Client: The target is a DUF4864 domain-containing protein from Hyphomicrobiales.

Target sequence: MPRLPELRRLALSILLIAPLHAAPARAQEPVEMSQTVIESQIKSFLRGDIEGAYALAAPSIRQIFPTVEKFGAMVRSGYGPVYRPGNYAFGRSRETAGGGVIQEVLIAGPDGQDYTAIYDMERQPDGTMKIRGVSLIRQALPQT

Starting minibinder: SLLEIYKFLKKYVEEEVAEEIMDFIEEALEKAGDGEYSGNFQKEDIYVQIIIDEDGFLDIWVLNKKTKKEYSKRVKVR

In silico complex, binder last:
Amino acid sequence: MPRLPELRRLALSILLIAPLHAAPARAQEPVEMSQTVIESQIKSFLRGDIEGAYALAAPSIRQIFPTVEKFGAMVRSGYGPVYRPGNYAFGRSRETAGGGVIQEVLIAGPDGQDYTAIYDMERQPDGTMKIRGVSLIRQALPQT
Amino acid sequence: SLLEIYKFLKKYVEEEVAEEIMDFIEEALEKAGDGEYSGNFQKEDIYVQIIIDEDGFLDIWVLNKKTKKEYSKRVKVR
């Protein structure tokens, strides 16, 4: 099983980026729903509710990781900053074909390293959003 | 090396899928630079997870969703 190297400091530095939306009547439904789902999954991880976090994963992910235990092991091994985030903030977002969303999340890892998580959000037939995938990138700081 | 990963992939996936996985890995390496990357790729019955650490090692995990077989490898790539 792949392992993420030990997470190291840095404080989340900047930026609450409010989503740009055209009007209140348009309500950033896909983006707002996506952010709510991401927050819900983060909160589930932090309280040890891996089953709750698993329920927010898209069907394709649940098919790949068919038990809560396998899903949890994958998240712990490759996505530590998502599993045990410090502060986090939503960054840029973009709607995709089929009603999906790509959502950037700036995350302080447990050892103080800053990460960018890119959530691939899938719209379900019932209109809800689920997490289809996450990429995690350690943001390099300028060295001296 | 990337060649080692490609040879590994060809053992378990069709060539077209292996080539797409290599494109994914090359993009991940570009995004990581000297840093780290974790991410996933899937096509057809194949799911892939990779981790690139700060020391330049790539860990790759491949699942065939139909057969349930798993394959993994760790290779220095930068």
């Amino acid at each position: 099983m792949p392992r993420l190297p030990e997470l190291r400091r840095l404080a989340l530095s900047i930026l609450l980026i409010a989503p740009l939306h055209a009007a209140p009547a348009r309500a950033q439904e896909p983006v707002e729903m996506s952010q709510t789902v991401i927050e819900s999954q983060i909160k589930s991880f932090l309280r040890g509710d891996i089953e709750g976090a698993y329920a927010l994963a898209a069907p394709s992910i649940r098919q790949i990781f068919p038990t809560v235990e396998k899903f949890g092991a994958m998240v712990r091994s490759g996505y530590g900053p998502v599993y045990r985030p410090g502060n986090y903030a939503f960054g840029r977002s973009r709607e995709t074909a089929g009603g999906g969303v790509i959502q950037e999340v700036l995350i302080a890892g447990p050892d103080g390293q800053d990460y960018t998580a890119i959530y691939d959000m899938e719209r379900q037939p019932d209109g809800t959003m689920k997490i289809r995938g996450v990429s995690l990138i350690r943001q390099a700081l300028p060295q001296t | 090396s990337l060649l080692e990963i490609y040879k590994f992939l060809k053992k378990y996936v069709e060539e077209e899928v292996a080539e797409e996985i290599m494109d994914f890995i090359e993009e991940a390496l570009e995004k990581a630079g000297d840093g780290e990357y974790s991410g996933n790729f899937q096509k057809e019955d194949i799911y892939v997870q990779i981790i690139i650490d700060e020391d330049g090692f790539l860990d790759i995990w491949v699942l065939n969703k139909k057969t349930k077989k798993e394959y993994s490898k760790r290779v220095k790539v930068r």

Consultant: All structures and binding outcomes here are computed predictions, not measurements.

Client: The binder's Ser38 hydrogen-bonds to the backbone of target Gly78, rests against Tyr79 and pairs backbones with Leu136. Is predicted binding lower or higher after Ser38Thr?

Consultant: Neither; essentially the same. Threonine keeps the Tyr79 and Leu136 contacts and trades the Gly78 bond for packing, perhaps an even exchange. The starting design remains the template, the best so far, on which each variant builds.

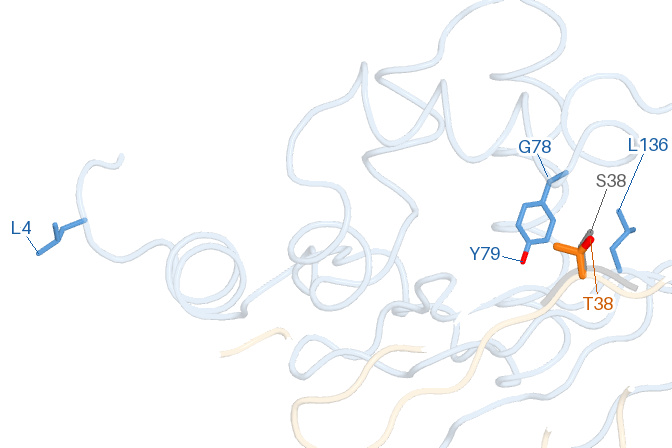
Ser38Thr, with the old side chain gray, the new one orange, and target residues including Gly78, Tyr79 and Leu136 blue. Only one of the repeated predictions is pictured each time, with dashes for its possible hydrogen bonds; only those that persist from model to model count as bonds in the text.

Client: Ile51, on the binder's second strand, lies against target Gly78. Would Ile51Leu disrupt binding?

Consultant: Yes, predicted binding weakens. Leucine only grazes Gly78, suggesting that isoleucine's branching fits this spot better.

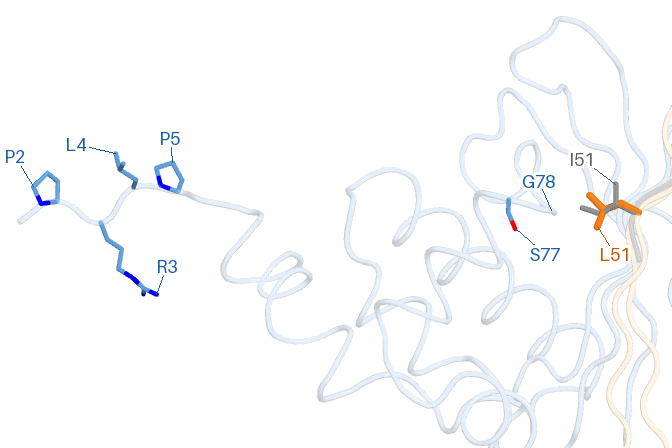
Ile51Leu, with target Ser77 and Gly78.

Client: Glu70, on the binder's fourth strand, has no stable target contact. Would you keep Glu70Asp or drop it?

Consultant: Drop it; predicted binding suffers badly, and no reliable bound arrangement emerges. The template's contacts don't explain why a shorter acid costs so much.

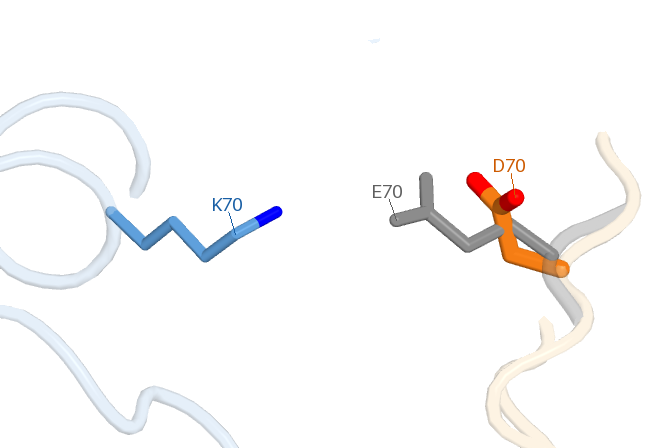
Glu70Asp laid onto the template's pose, with target Lys70.

Client: Gly35, in a binder loop, brushes target Arg138. Is modelled binding lower or higher after Gly35Lys?

Consultant: Much lower, and the binder's placement becomes uncertain. The loop may need glycine's flexibility, or lysine may repel Arg138.

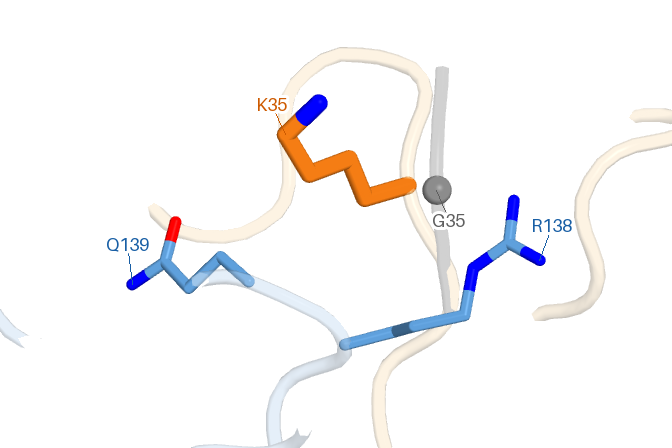
Gly35Lys, with target Arg138 and Gln139.

Client: Asp59, on the binder's third strand, makes no lasting target contact. Would Asp59Glu disrupt binding?

Consultant: No, predicted binding looks undisturbed. Glutamate keeps the charge and finds no partner either, which probably explains the tie. The template stays.

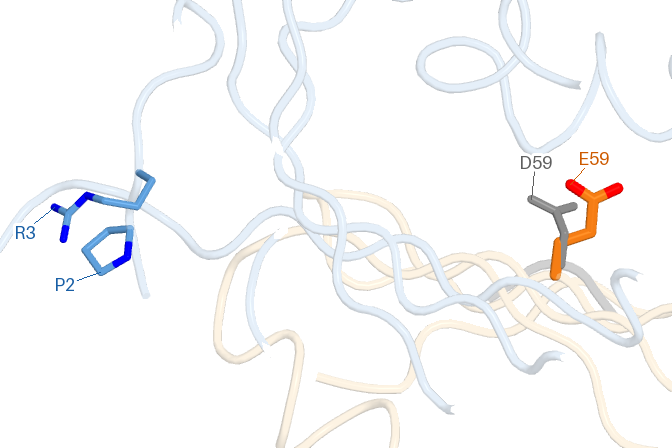
Asp59Glu, with target Pro2 and Arg3.

Client: Back to the binder's Ser38, which touches target Gly78, Tyr79 and Leu136. Keep or drop Ser38Ile?

Consultant: Drop it; computed binding falls sharply, leaving no convincing complex. Since threonine is tolerated, the likely trouble is isoleucine's greater bulk or missing hydroxyl rather than its branching.

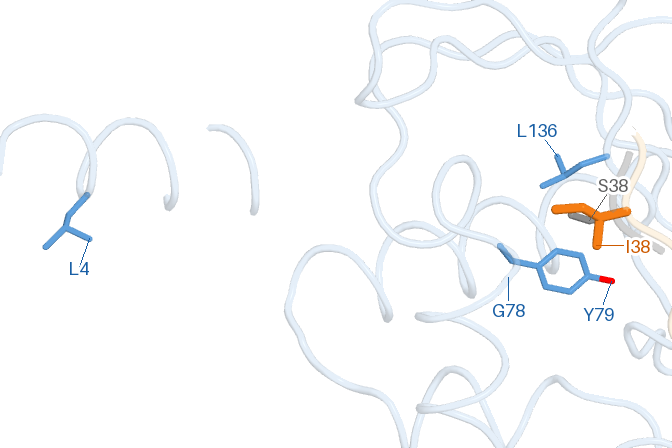
Ser38Ile, with target Gly78, Tyr79 and Leu136.

Client: Asp53, on the binder's second strand, has no regular target partner. Is predicted binding lower or higher after Asp53Arg?

Consultant: Higher, so this becomes the template. Arginine has no steady partner here either. Elsewhere, binder Tyr37 loses its hydrogen bond to target Ser135, and binder Glu36 nears the like-charged target Asp111. These shifts don't explain the gain.

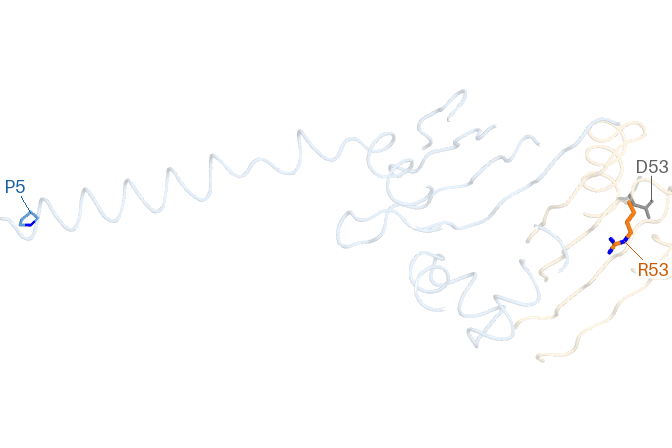
Asp53Arg, with target Pro5.

Client: Leu63, on the binder's third strand, leans on target Ile64. Would Leu63Trp disrupt binding?

Consultant: Yes, modelled binding drops. Tryptophan still meets Ile64, while binder Tyr37 regains its hydrogen bond and Glu36 leaves target Asp111. Those changes look helpful, so perhaps the large ring simply fits less well.

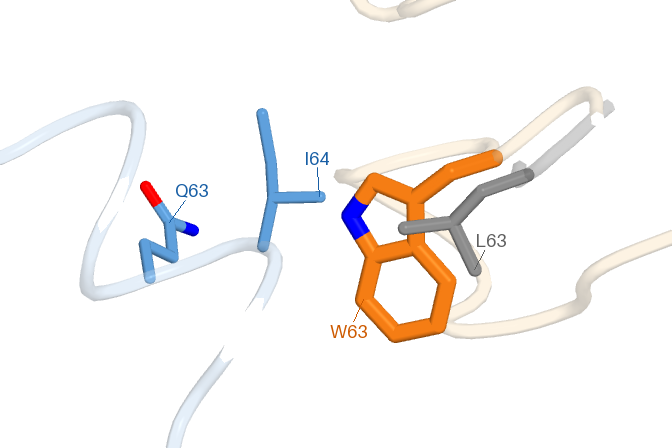
Leu63Trp, with target Gln63 and Ile64.

Client: Lys31, on the binder's second helix, touches target Ile137 and hydrogen-bonds through its backbone to Gln139. Keep or drop Lys31Ile?

Consultant: Keep it as the new template; predicted binding improves. Both contacts persist, and a hydrophobic side chain probably suits Ile137 better than a charged one.

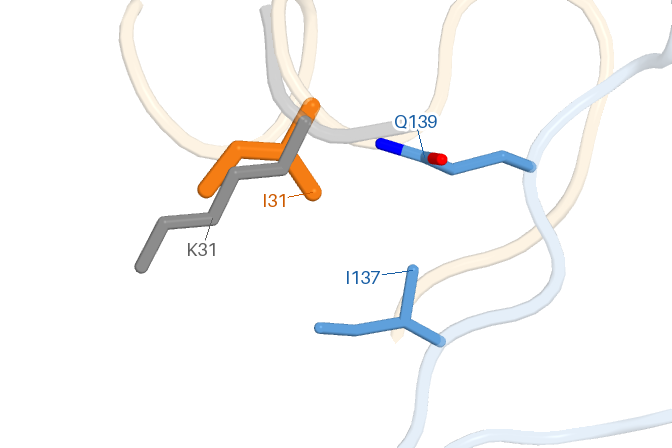
Lys31Ile, with target Ile137 and Gln139.

Client: Tyr37, on the binder's first strand, covers target Ser135 and Ile137. Is computed binding lower or higher after Tyr37Val?

Consultant: Far lower, with no dependable docking position. Valine is probably too small to replace the ring's packing along that target strand.

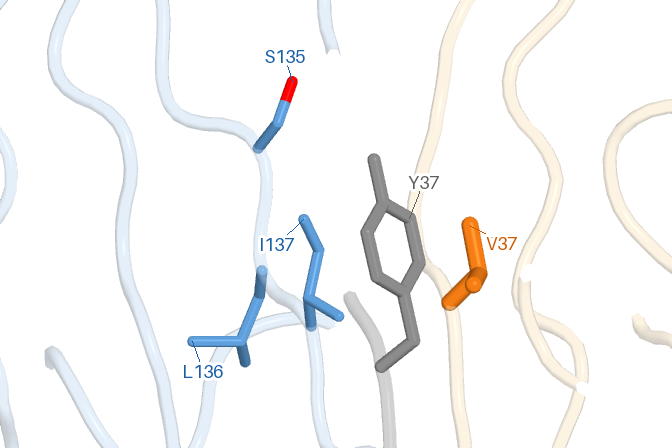
Tyr37Val, with target Ser135, Leu136 and Ile137.

Client: Trp61, on the binder's third strand, sits against target Ile64 and Phe65. Would Trp61Asp disrupt binding?

Consultant: Yes, severely, in the prediction. Aspartate holds no contact, and binder Leu63 loses Ile64 too. Hydrogen bonds gained by binder Tyr37 and Asn40 don't compensate, suggesting this hydrophobic patch needs nonpolar cover.

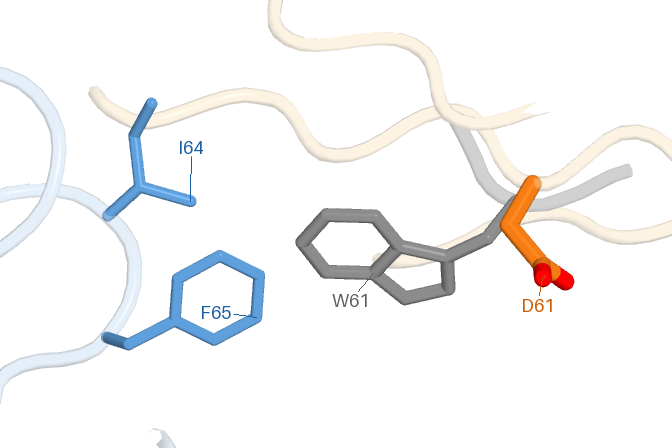
Trp61Asp, with target Ile64 and Phe65.

Client: Lys65, in a binder loop, also touches target Ile64. Would you keep Lys65Arg?

Consultant: Drop it; predicted binding suffers. Arginine retains Ile64 and hydrogen-bonds to target Gln63, while binder Asn40 gains a bond to the backbone of target Val134. The contacts leave the loss unexplained.

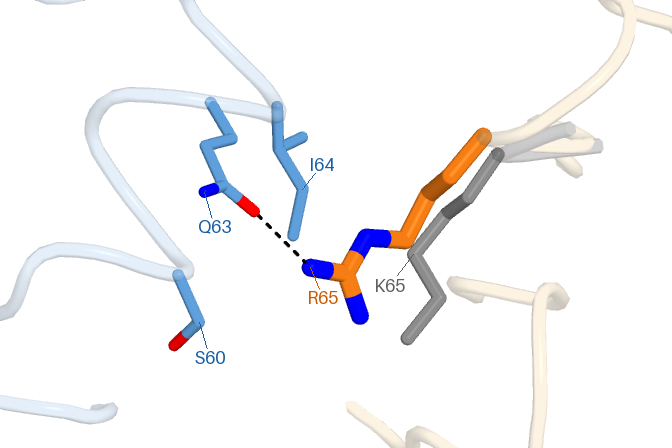
Lys65Arg, with target Ser60, Gln63 and Ile64.

Client: Gln49, on the binder's second strand, skims target Phe65, Met74 and Tyr79. Is modelled binding lower or higher after Gln49Leu?

Consultant: Higher, making this the template. Leucine settles against Tyr79, probably suiting these nonpolar surroundings better than an amide does. Binder Ala32 and Asp34 also gain backbone hydrogen bonds with target Ala140, and binder Glu36 meets target Tyr115.

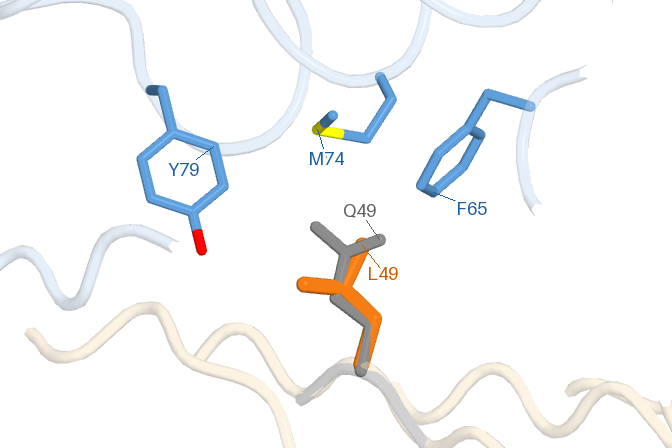
Gln49Leu, with target Phe65, Met74 and Tyr79.

Client: Gln42, on the binder's first strand, just reaches target Ile64. Would Gln42Tyr disrupt binding?

Consultant: Yes, predicted binding is much weaker. Tyrosine finds no lasting contact, and both bonds to target Ala140 disappear. Accommodating the ring may shift the binder.

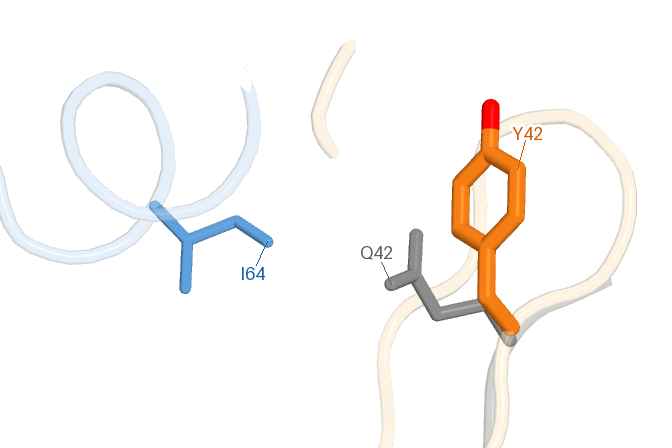
Gln42Tyr, with target Ile64.

Client: Asn40, on the same binder strand, now only brushes target Tyr79, Gly133 and Val134. Keep or drop Asn40Pro?

Consultant: Keep it as the template; computed binding improves. Proline lightly touches target Tyr79, Val134 and Ser135, and binder Leu49 gains packing against target Met74. Proline often disturbs strands, but here its rigidity may help seat the leucine.

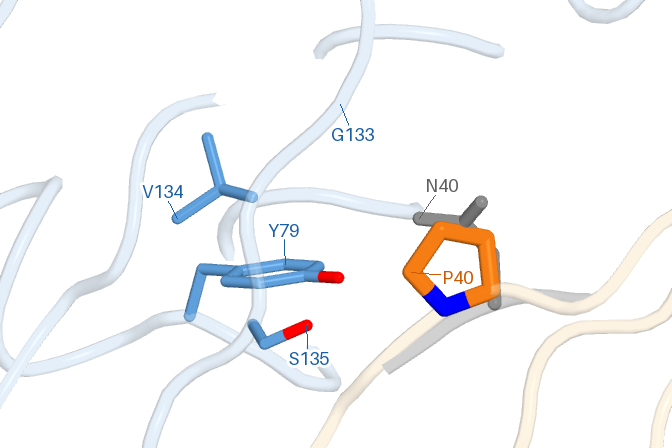
Asn40Pro, with target Tyr79, Gly133, Val134 and Ser135.

Client: Glu36, on the binder's first strand, lies against target Tyr115 and Arg138, near the like-charged Asp111. It hydrogen-bonds to Tyr115 and holds Arg138 by backbone pairing and a salt bridge. Is predicted binding lower or higher after Glu36Gln?

Consultant: Lower. Glutamine keeps those hydrogen bonds and the Arg138 packing, but loses the salt bridge and Tyr115 packing. Binder Ala32 also loses its bond to target Ala140, and binder Arg53 the hydrogen bonds it has by now formed with target Ser77. Attraction to Arg138 seemingly outweighs repulsion from Asp111.

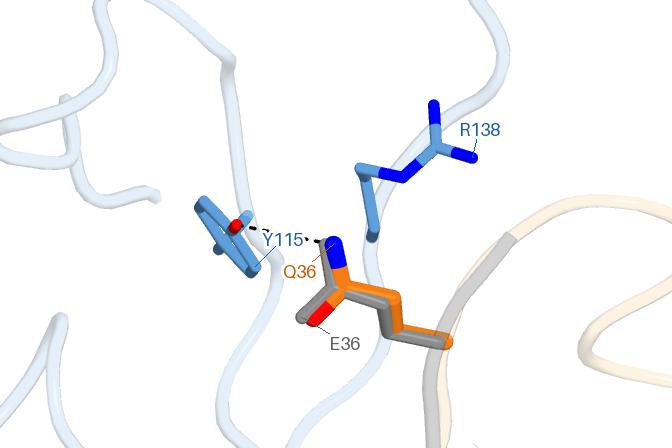
Glu36Gln, with target Tyr115 and Arg138.

Client: Which design is best overall?

Consultant: The one combining Lys31Ile, Asn40Pro, Gln49Leu and Asp53Arg. Its predicted binding is far better than the starting design's, and its interface is confidently modelled.

Final sequence: SLLEIYKFLKKYVEEEVAEEIMDFIEEALEIAGDGEYSGPFQKEDIYVLIIIREDGFLDIWVLNKKTKKEYSKRVKVR

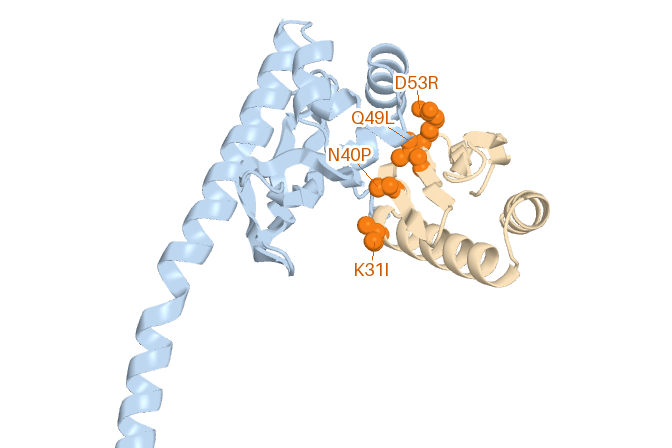
The final complex, with the target pale blue, the binder pale orange and the mutated side chains as orange spheres.

Client: What does this target want from a binder?

Consultant: The predictions favor backbone pairing with target Leu136, Arg138 and Ala140, supported by hydrophobic packing. That packing puts binder Ile31 and aromatic Tyr37 on target Ile137, binder Leu49 on target Met74 and Tyr79, and binder Ile51 on target Gly78. The target's Ile64 and Phe65 patch takes binder Tyr47 and Trp61, with Leu63 and Lys65 alongside.

Elsewhere on the binder, they favor glycine at 35, a small hydroxyl side chain at 38 and proline at 40. In the final model, Arg53 hydrogen-bonds to target Ser77, while glutamates at 36 and 70 form salt bridges with target Arg138 and Lys70, respectively.

They disfavor replacing the binder's rings at 37 and 61 with small residues, adding bulk at 35, 38, 42 or 63, and neutralizing 36. Even the conservative Ile51Leu, Lys65Arg and Glu70Asp lower predicted binding, so exact shape and reach appear to matter as well as chemical class.